Nanobody variants against a Streptosporangiales N-acetyltransferase

A histidine on a strand marked this site on an N-acetyltransferase from Streptosporangiales, with side chains from both CDR2 and CDR3 of the starting nanobody gathered around it.

Target sequence: MELSVVDVPERSRYEVSADGTVIGFSAYHLIAEGVLALPHVEVESSFEGKGVASELMRRSLDQVRERGLKVVPICPFAQAFLERNPDYADLVHAG

Starting nanobody: ELQLVESGGGLVQAGGSLTVSCAASGDTSGIEGMGWSRQAPGKERELVAEIYKGGGIIYADTVKGRFTISRDNAKNTLYLQMNSLKPEDTAMYYCAALVMTPDKELEYHWGQGTQVTVSG

This is the structural model for those sequences.
């Protein structure tokens, strides 16, 4: 199963696809210049438990870093991911 | 469908306080968060505060420590308590709901706005 993660700005989300089919997404919205809130992560139930949400978060945060943005992790998955993955801790917006 | 009605705006002296409220009615299923944005004449709309399902709260830097957002879930009503008001807080204040649609898209629904004018 090959995963891809792309930014879809017209839907305000990063989408994860398996073999060309979208199976999940991480929604965002701009709350200040350069700062994205992450209120919701979702993966189709048939793909749960396979590391899809973690890969979605990892690759979307890689793109956030590349674009010079910061995040506020709102949804519980995003909060837990950032606690478990200190390589991304620098992206968390300090209030 | 989902309707958001703001109230409580008005004229207040600098240094004063004001509370604005937003009543949500109709189809409130799917609300992931609610918040306040403001737009001053000639400027873009900017986020003021937002409270999310689960309790997370965000404030704009310009209002931290002066404004408090809260929500009464039983009444589906959102509040913004504004203290230590400044002339630069003068704006139309819009209630917004962040809604997850049945088609799995997040979108904002906006109210009509309530004017807050801070003089002096």

That histidine was the target's H29. The binder's CDR2 also lay against target residues I31, P39, V72 and I74, while CDR3 reached R11, R13, F25 and E42. Numbering runs sequentially along each chain and follows no antibody scheme. All structures and outcomes here were computed rather than measured.

1. With I58L in CDR2, the binder was predicted to hold the target less tightly. The isoleucine had rested on the target's I31 and V72, and the leucine variant could not be placed reliably. Since the two are equally large, branching probably mattered on this hydrophobic patch.

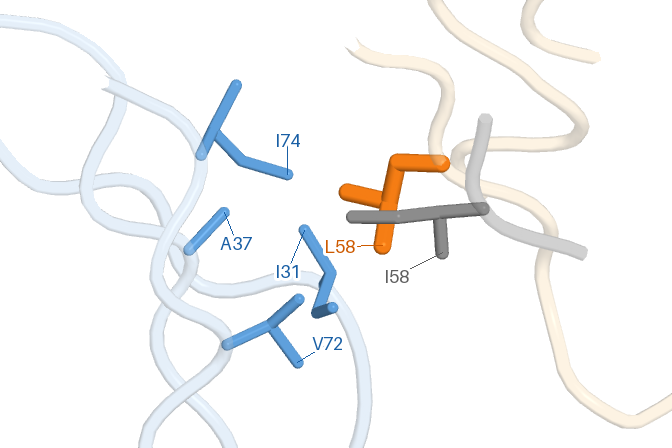
I58L beside target I31, A37, V72 and I74, with the old side chain gray, the new one orange and target residues blue. Throughout, dashed lines are the polar contacts of just the one model drawn; only those that persist from model to model count as bonds in the text.

2. Carrying Y108Q in CDR3, the binder was expected to attach more firmly, and it became the running best. The tyrosine had packed against the target's H29 and hydrogen-bonded to it, whereas glutamine only grazed it. These contacts did not explain the gain.

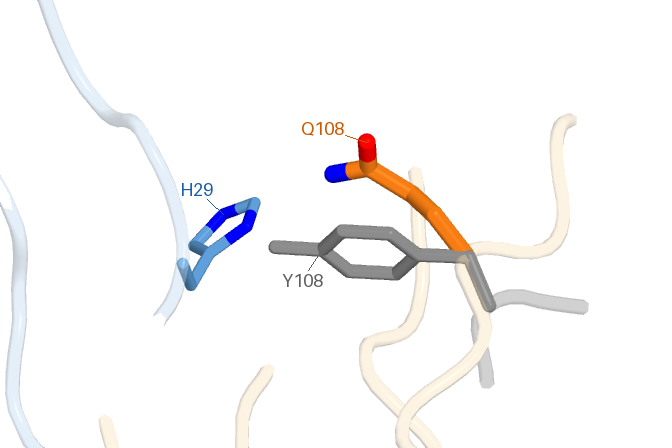
Y108Q beside target H29.

3. Against the running best, Y52G in CDR2 lost on predicted binding. The tyrosine had leaned on I74 in a target loop, and the glycine variant had no trustworthy pose. Removing the ring presumably left that hydrophobic surface less well covered.

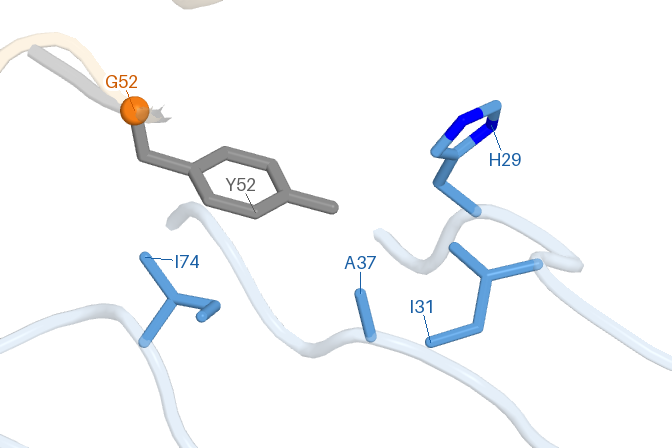
Y52G laid onto the earlier pose, with target H29, I31, A37 and I74.

4. The G56V variant far outperformed the running best in modelled binding and replaced it. Glycine at this CDR2 position had made no steady contact, while valine packed against the target's I74. A compact hydrophobic group probably buried surface that glycine could not reach.

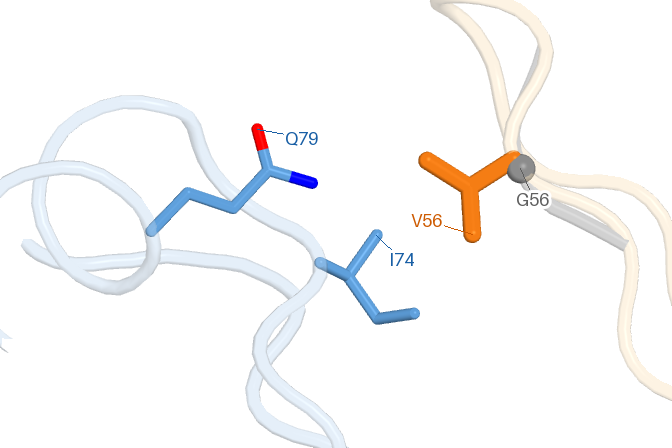
G56V with target I74 and Q79.

5. With K104R in CDR3, the binder was predicted to bind about as tightly, so lysine stayed. Both residues made a backbone hydrogen bond to the target's R13, lay against F25 and formed a salt bridge with E42. Arginine traded packing on E42 for a hydrogen bond to target H40, without evident benefit.

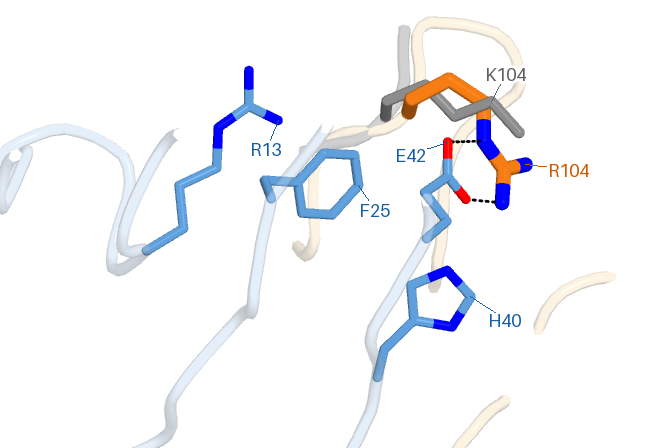
K104R among target R13, F25, H40 and E42.

6. Carrying Y52A/L98F, the binder was expected to attach far less firmly. Its Y52 had covered the target's P39 and I74, and L98 in CDR3 had rested on H29. No reliable pose emerged. Lost packing at 52 or crowding at 98 could have been responsible, but the trial did not separate them.

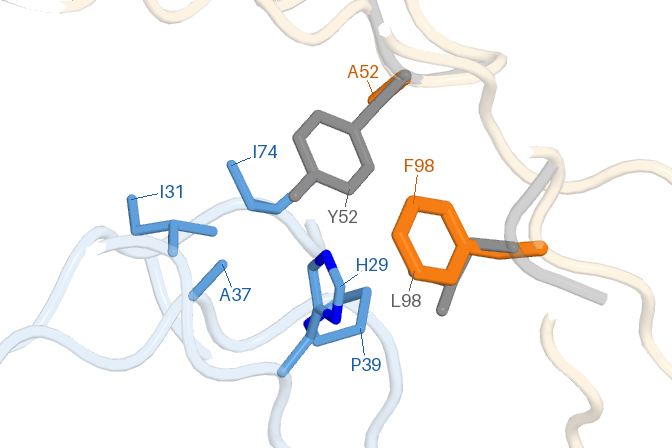
Y52A/L98F laid onto the earlier pose, with target H29, I31, A37, P39 and I74.

7. Against the running best, K104A lost heavily on computed binding. Alanine kept the backbone bond to the target's R13 and the contact with F25, but gave up the packing and salt bridge with E42. That loss seemed costly in this version of the loop, where nothing replaced it.

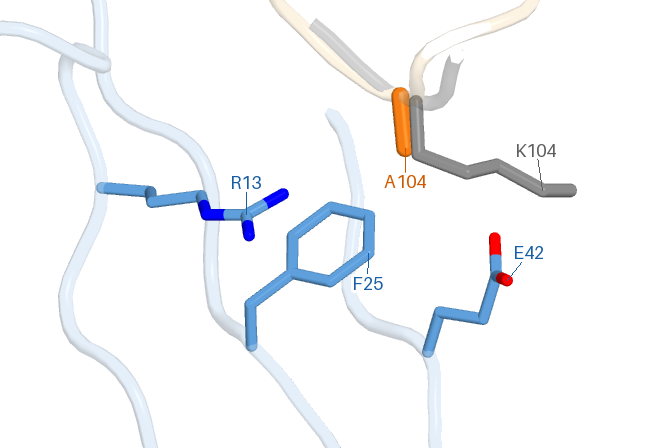
K104A with target R13, F25 and E42.

8. The L106F variant's predicted binding fell far below the running best. This CDR3 leucine had only brushed the target's A27, Y28, H29 and P39, and the phenylalanine's placement was uncertain. Light contact need not mean spare room, and a larger, rigid ring may not have fitted.

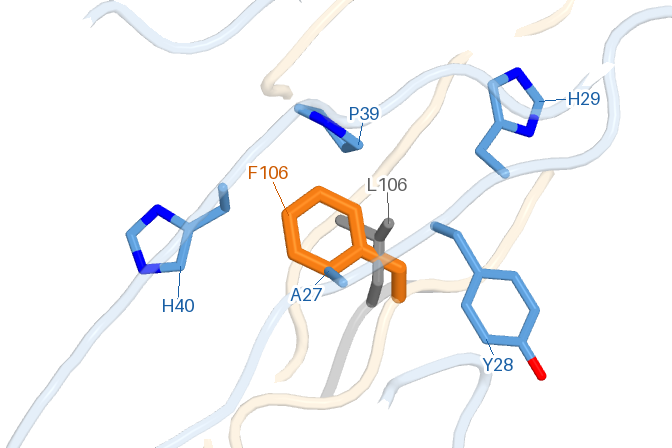
L106F near target A27, Y28, H29, P39 and H40.

9. With V56W, the binder was predicted to bind far less tightly. Valine had sat against the target's I74, whereas the tryptophan variant found no dependable pose. The double ring may have been more than this spot could accommodate.

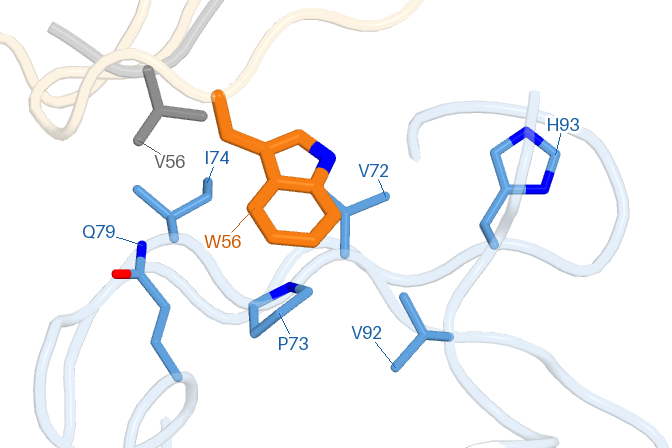
V56W with target V72, P73, I74 and Q79.

10. Carrying G54N in CDR2, the binder was expected to attach more firmly, and the substitution was kept. Where glycine had made no lasting contact, asparagine hydrogen-bonded to the backbone of the target's I74. The amide plausibly added a polar anchor to a loop already held by hydrophobic packing.

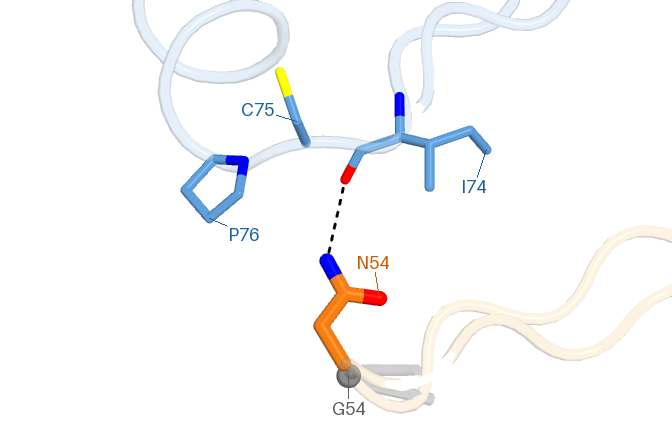
G54N beside target I74, C75 and P76.

11. Against the running best, V56F roughly tied on predicted binding, and valine remained. Phenylalanine kept the contact with the target's I74 and also reached V72, to no clear advantage. The position thus tolerated an aromatic ring, suggesting that tryptophan's trouble lay in its particular size or shape.

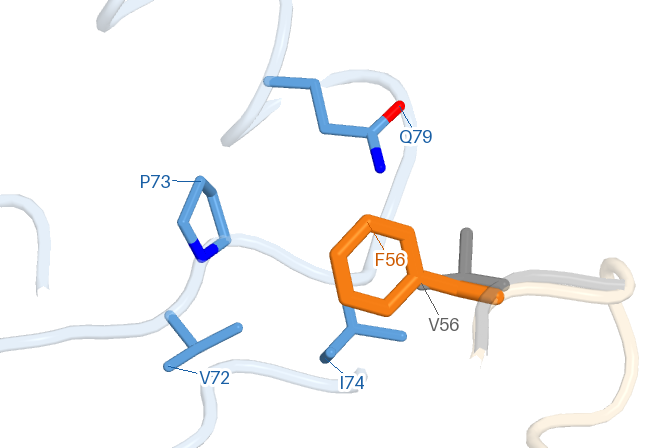
V56F with target V72, P73, I74 and Q79.

12. The Y52M variant greatly underperformed the running best in modelled binding. Tyrosine had packed against the target's P39 and I74, and the methionine variant could not be positioned with confidence. Taken with the glycine result, this suggested that the surface preferred tyrosine's broad ring, for which a flexible hydrophobic chain was no substitute.

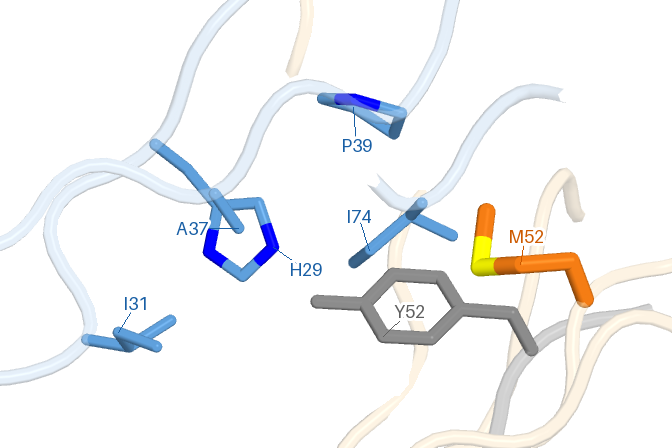
Y52M among target H29, I31, A37, P39 and I74.

13. With D103N in CDR3, predicted binding was about as tight, and aspartate was retained. It had barely reached the target's R11, and asparagine made no consistent contact. The charge apparently contributed little at this stage.

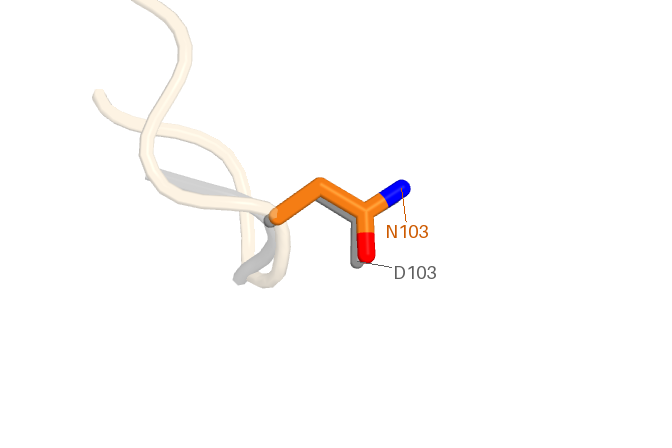
D103N, with no target residue near enough to draw.

14. Carrying K104G/E105T, the binder was expected to attach more firmly, and it became the running best. Glycine kept the backbone bond to the target's R13 but surrendered lysine's contacts with F25 and E42. Threonine still lay against target R11, with a hydrogen bond replacing glutamate's salt bridge. Meanwhile, the binder's D103 gained a backbone hydrogen bond and a salt bridge to R11, and its L106 bonded to R11 backbone to backbone. The loop may have resettled around that arginine, supplying the compensation that K104A had lacked. Neither substitution could be credited alone.

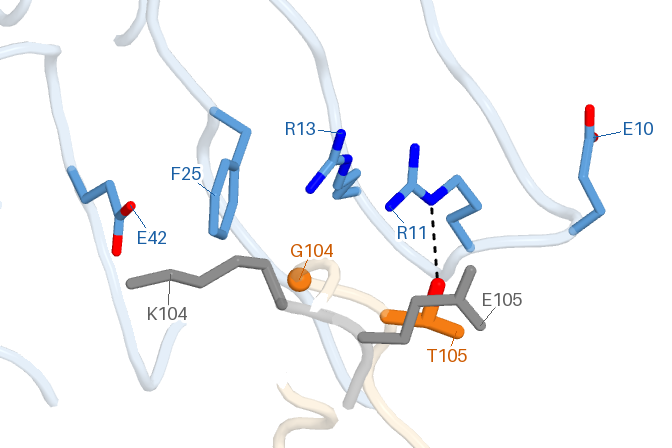
K104G/E105T with target E10, R11, R13, F25 and E42.

15. Against the running best, T101D in CDR3 came out about level on computed binding and was not kept. Neither threonine nor aspartate engaged the target steadily, which probably explained why the added charge mattered so little.

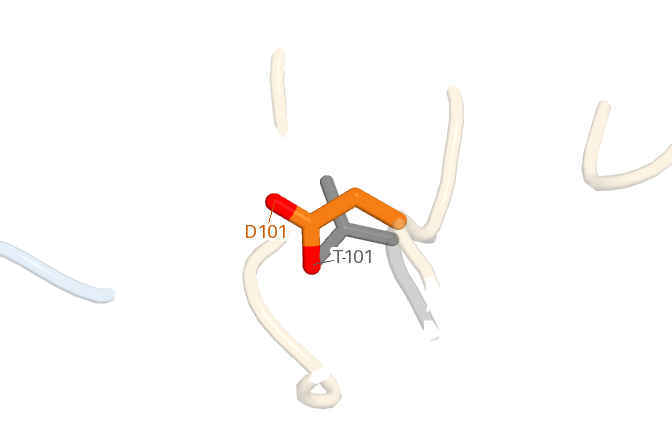
T101D, with no target residue close enough to show.

16. The Q108L variant's predicted binding paralleled the running best, so glutamine stayed. Leucine packed against the target's H29, which glutamine had only skimmed. As with the original tyrosine, closer contact with the histidine from this position brought no advantage.

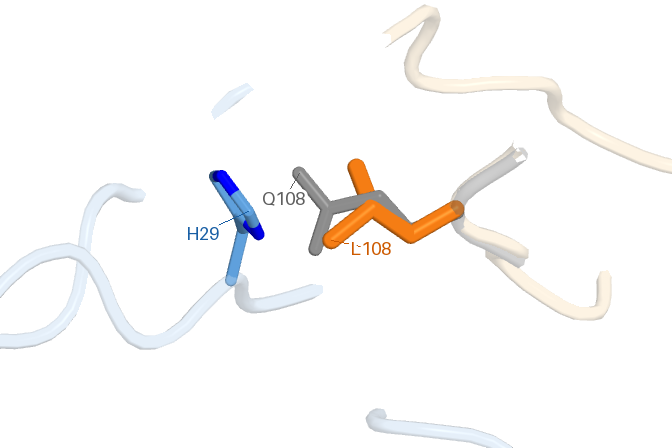
Q108L beside target H29.

17. With T105W, the binder was predicted to bind less tightly. Tryptophan still rested on the target's R11 but lost threonine's hydrogen bond, and the bonds to R11 from the binder's D103 and L106 disappeared too, salt bridge included. The bulky ring probably disturbed the fit of the surrounding loop.

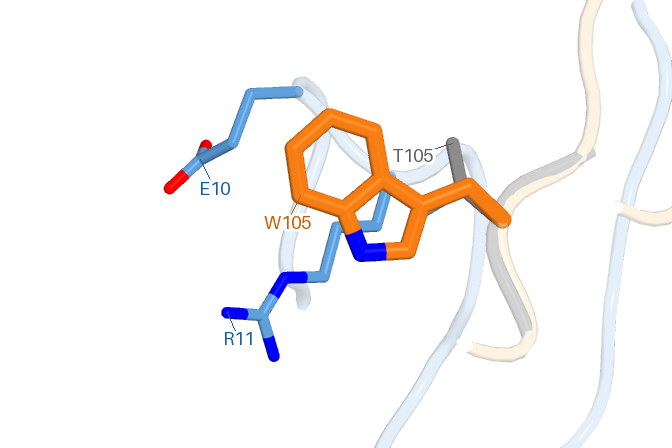
T105W with target E10 and R11.

18. Carrying E50S in CDR2, the binder was expected to attach less firmly, and glutamate stayed. It had hydrogen-bonded to the target's H29, whereas serine made no stable contact. Serine can form hydrogen bonds too, but was presumably too short to reach.

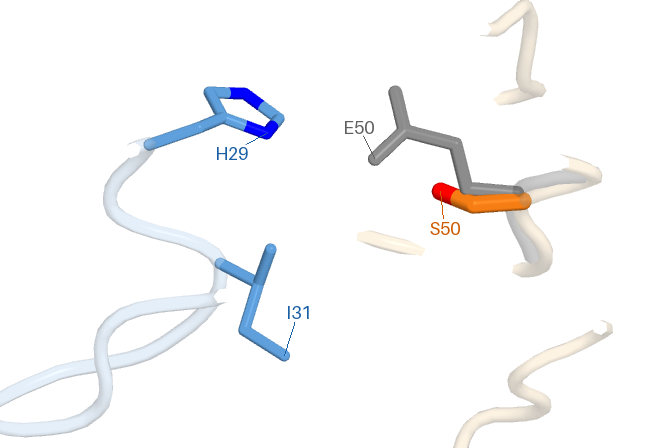
E50S near target H29 and I31.

The best design overall came from trial 14 and carried G54N/G56V/K104G/E105T/Y108Q. Its predicted binding was far better than the starting nanobody's, and its interface was modelled with confidence.

Final nanobody: ELQLVESGGGLVQAGGSLTVSCAASGDTSGIEGMGWSRQAPGKERELVAEIYKNGVIIYADTVKGRFTISRDNAKNTLYLQMNSLKPEDTAMYYCAALVMTPDGTLEQHWGQGTQVTVSG

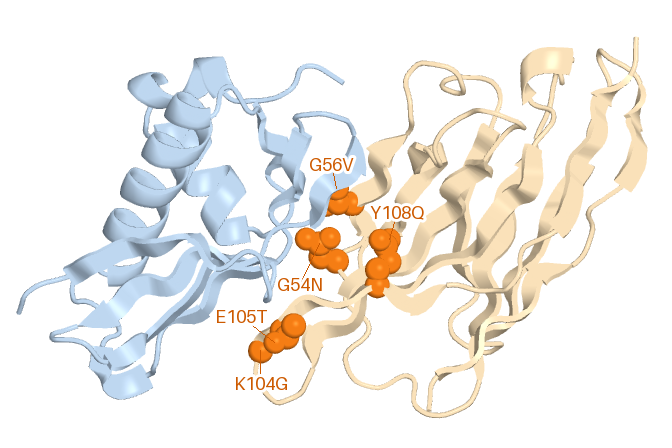
The whole final complex, with the target pale blue, the binder pale orange and side chains that differ from the start as orange spheres.

On the CDR2 side, the predictions favored well-shaped hydrophobic cover for the target's I31, P39 and I74: tyrosine at binder position 52, valine or phenylalanine at 56, and isoleucine at 58. They also favored polar groups able to reach a partner, with E50 bonding to the target's H29 and N54 to the backbone of I74. The binder's L47, K64, L98 and M100 made contacts as well, but were never varied alone.

In CDR3, the predictions favored glycine at 104 together with threonine at 105, in a loop that held the target's R11 through D103, T105 and L106, and R13 through the backbone at 104. With glutamate at 105, a long cation at 104 reaching target E42 was preferred to alanine. Position 108 did well with glutamine or leucine, and 101 accepted threonine or aspartate. The predictions argued against tryptophan at 56 or 105, phenylalanine at 106, leucine at 58, shortening E50 and giving up the ring of Y52.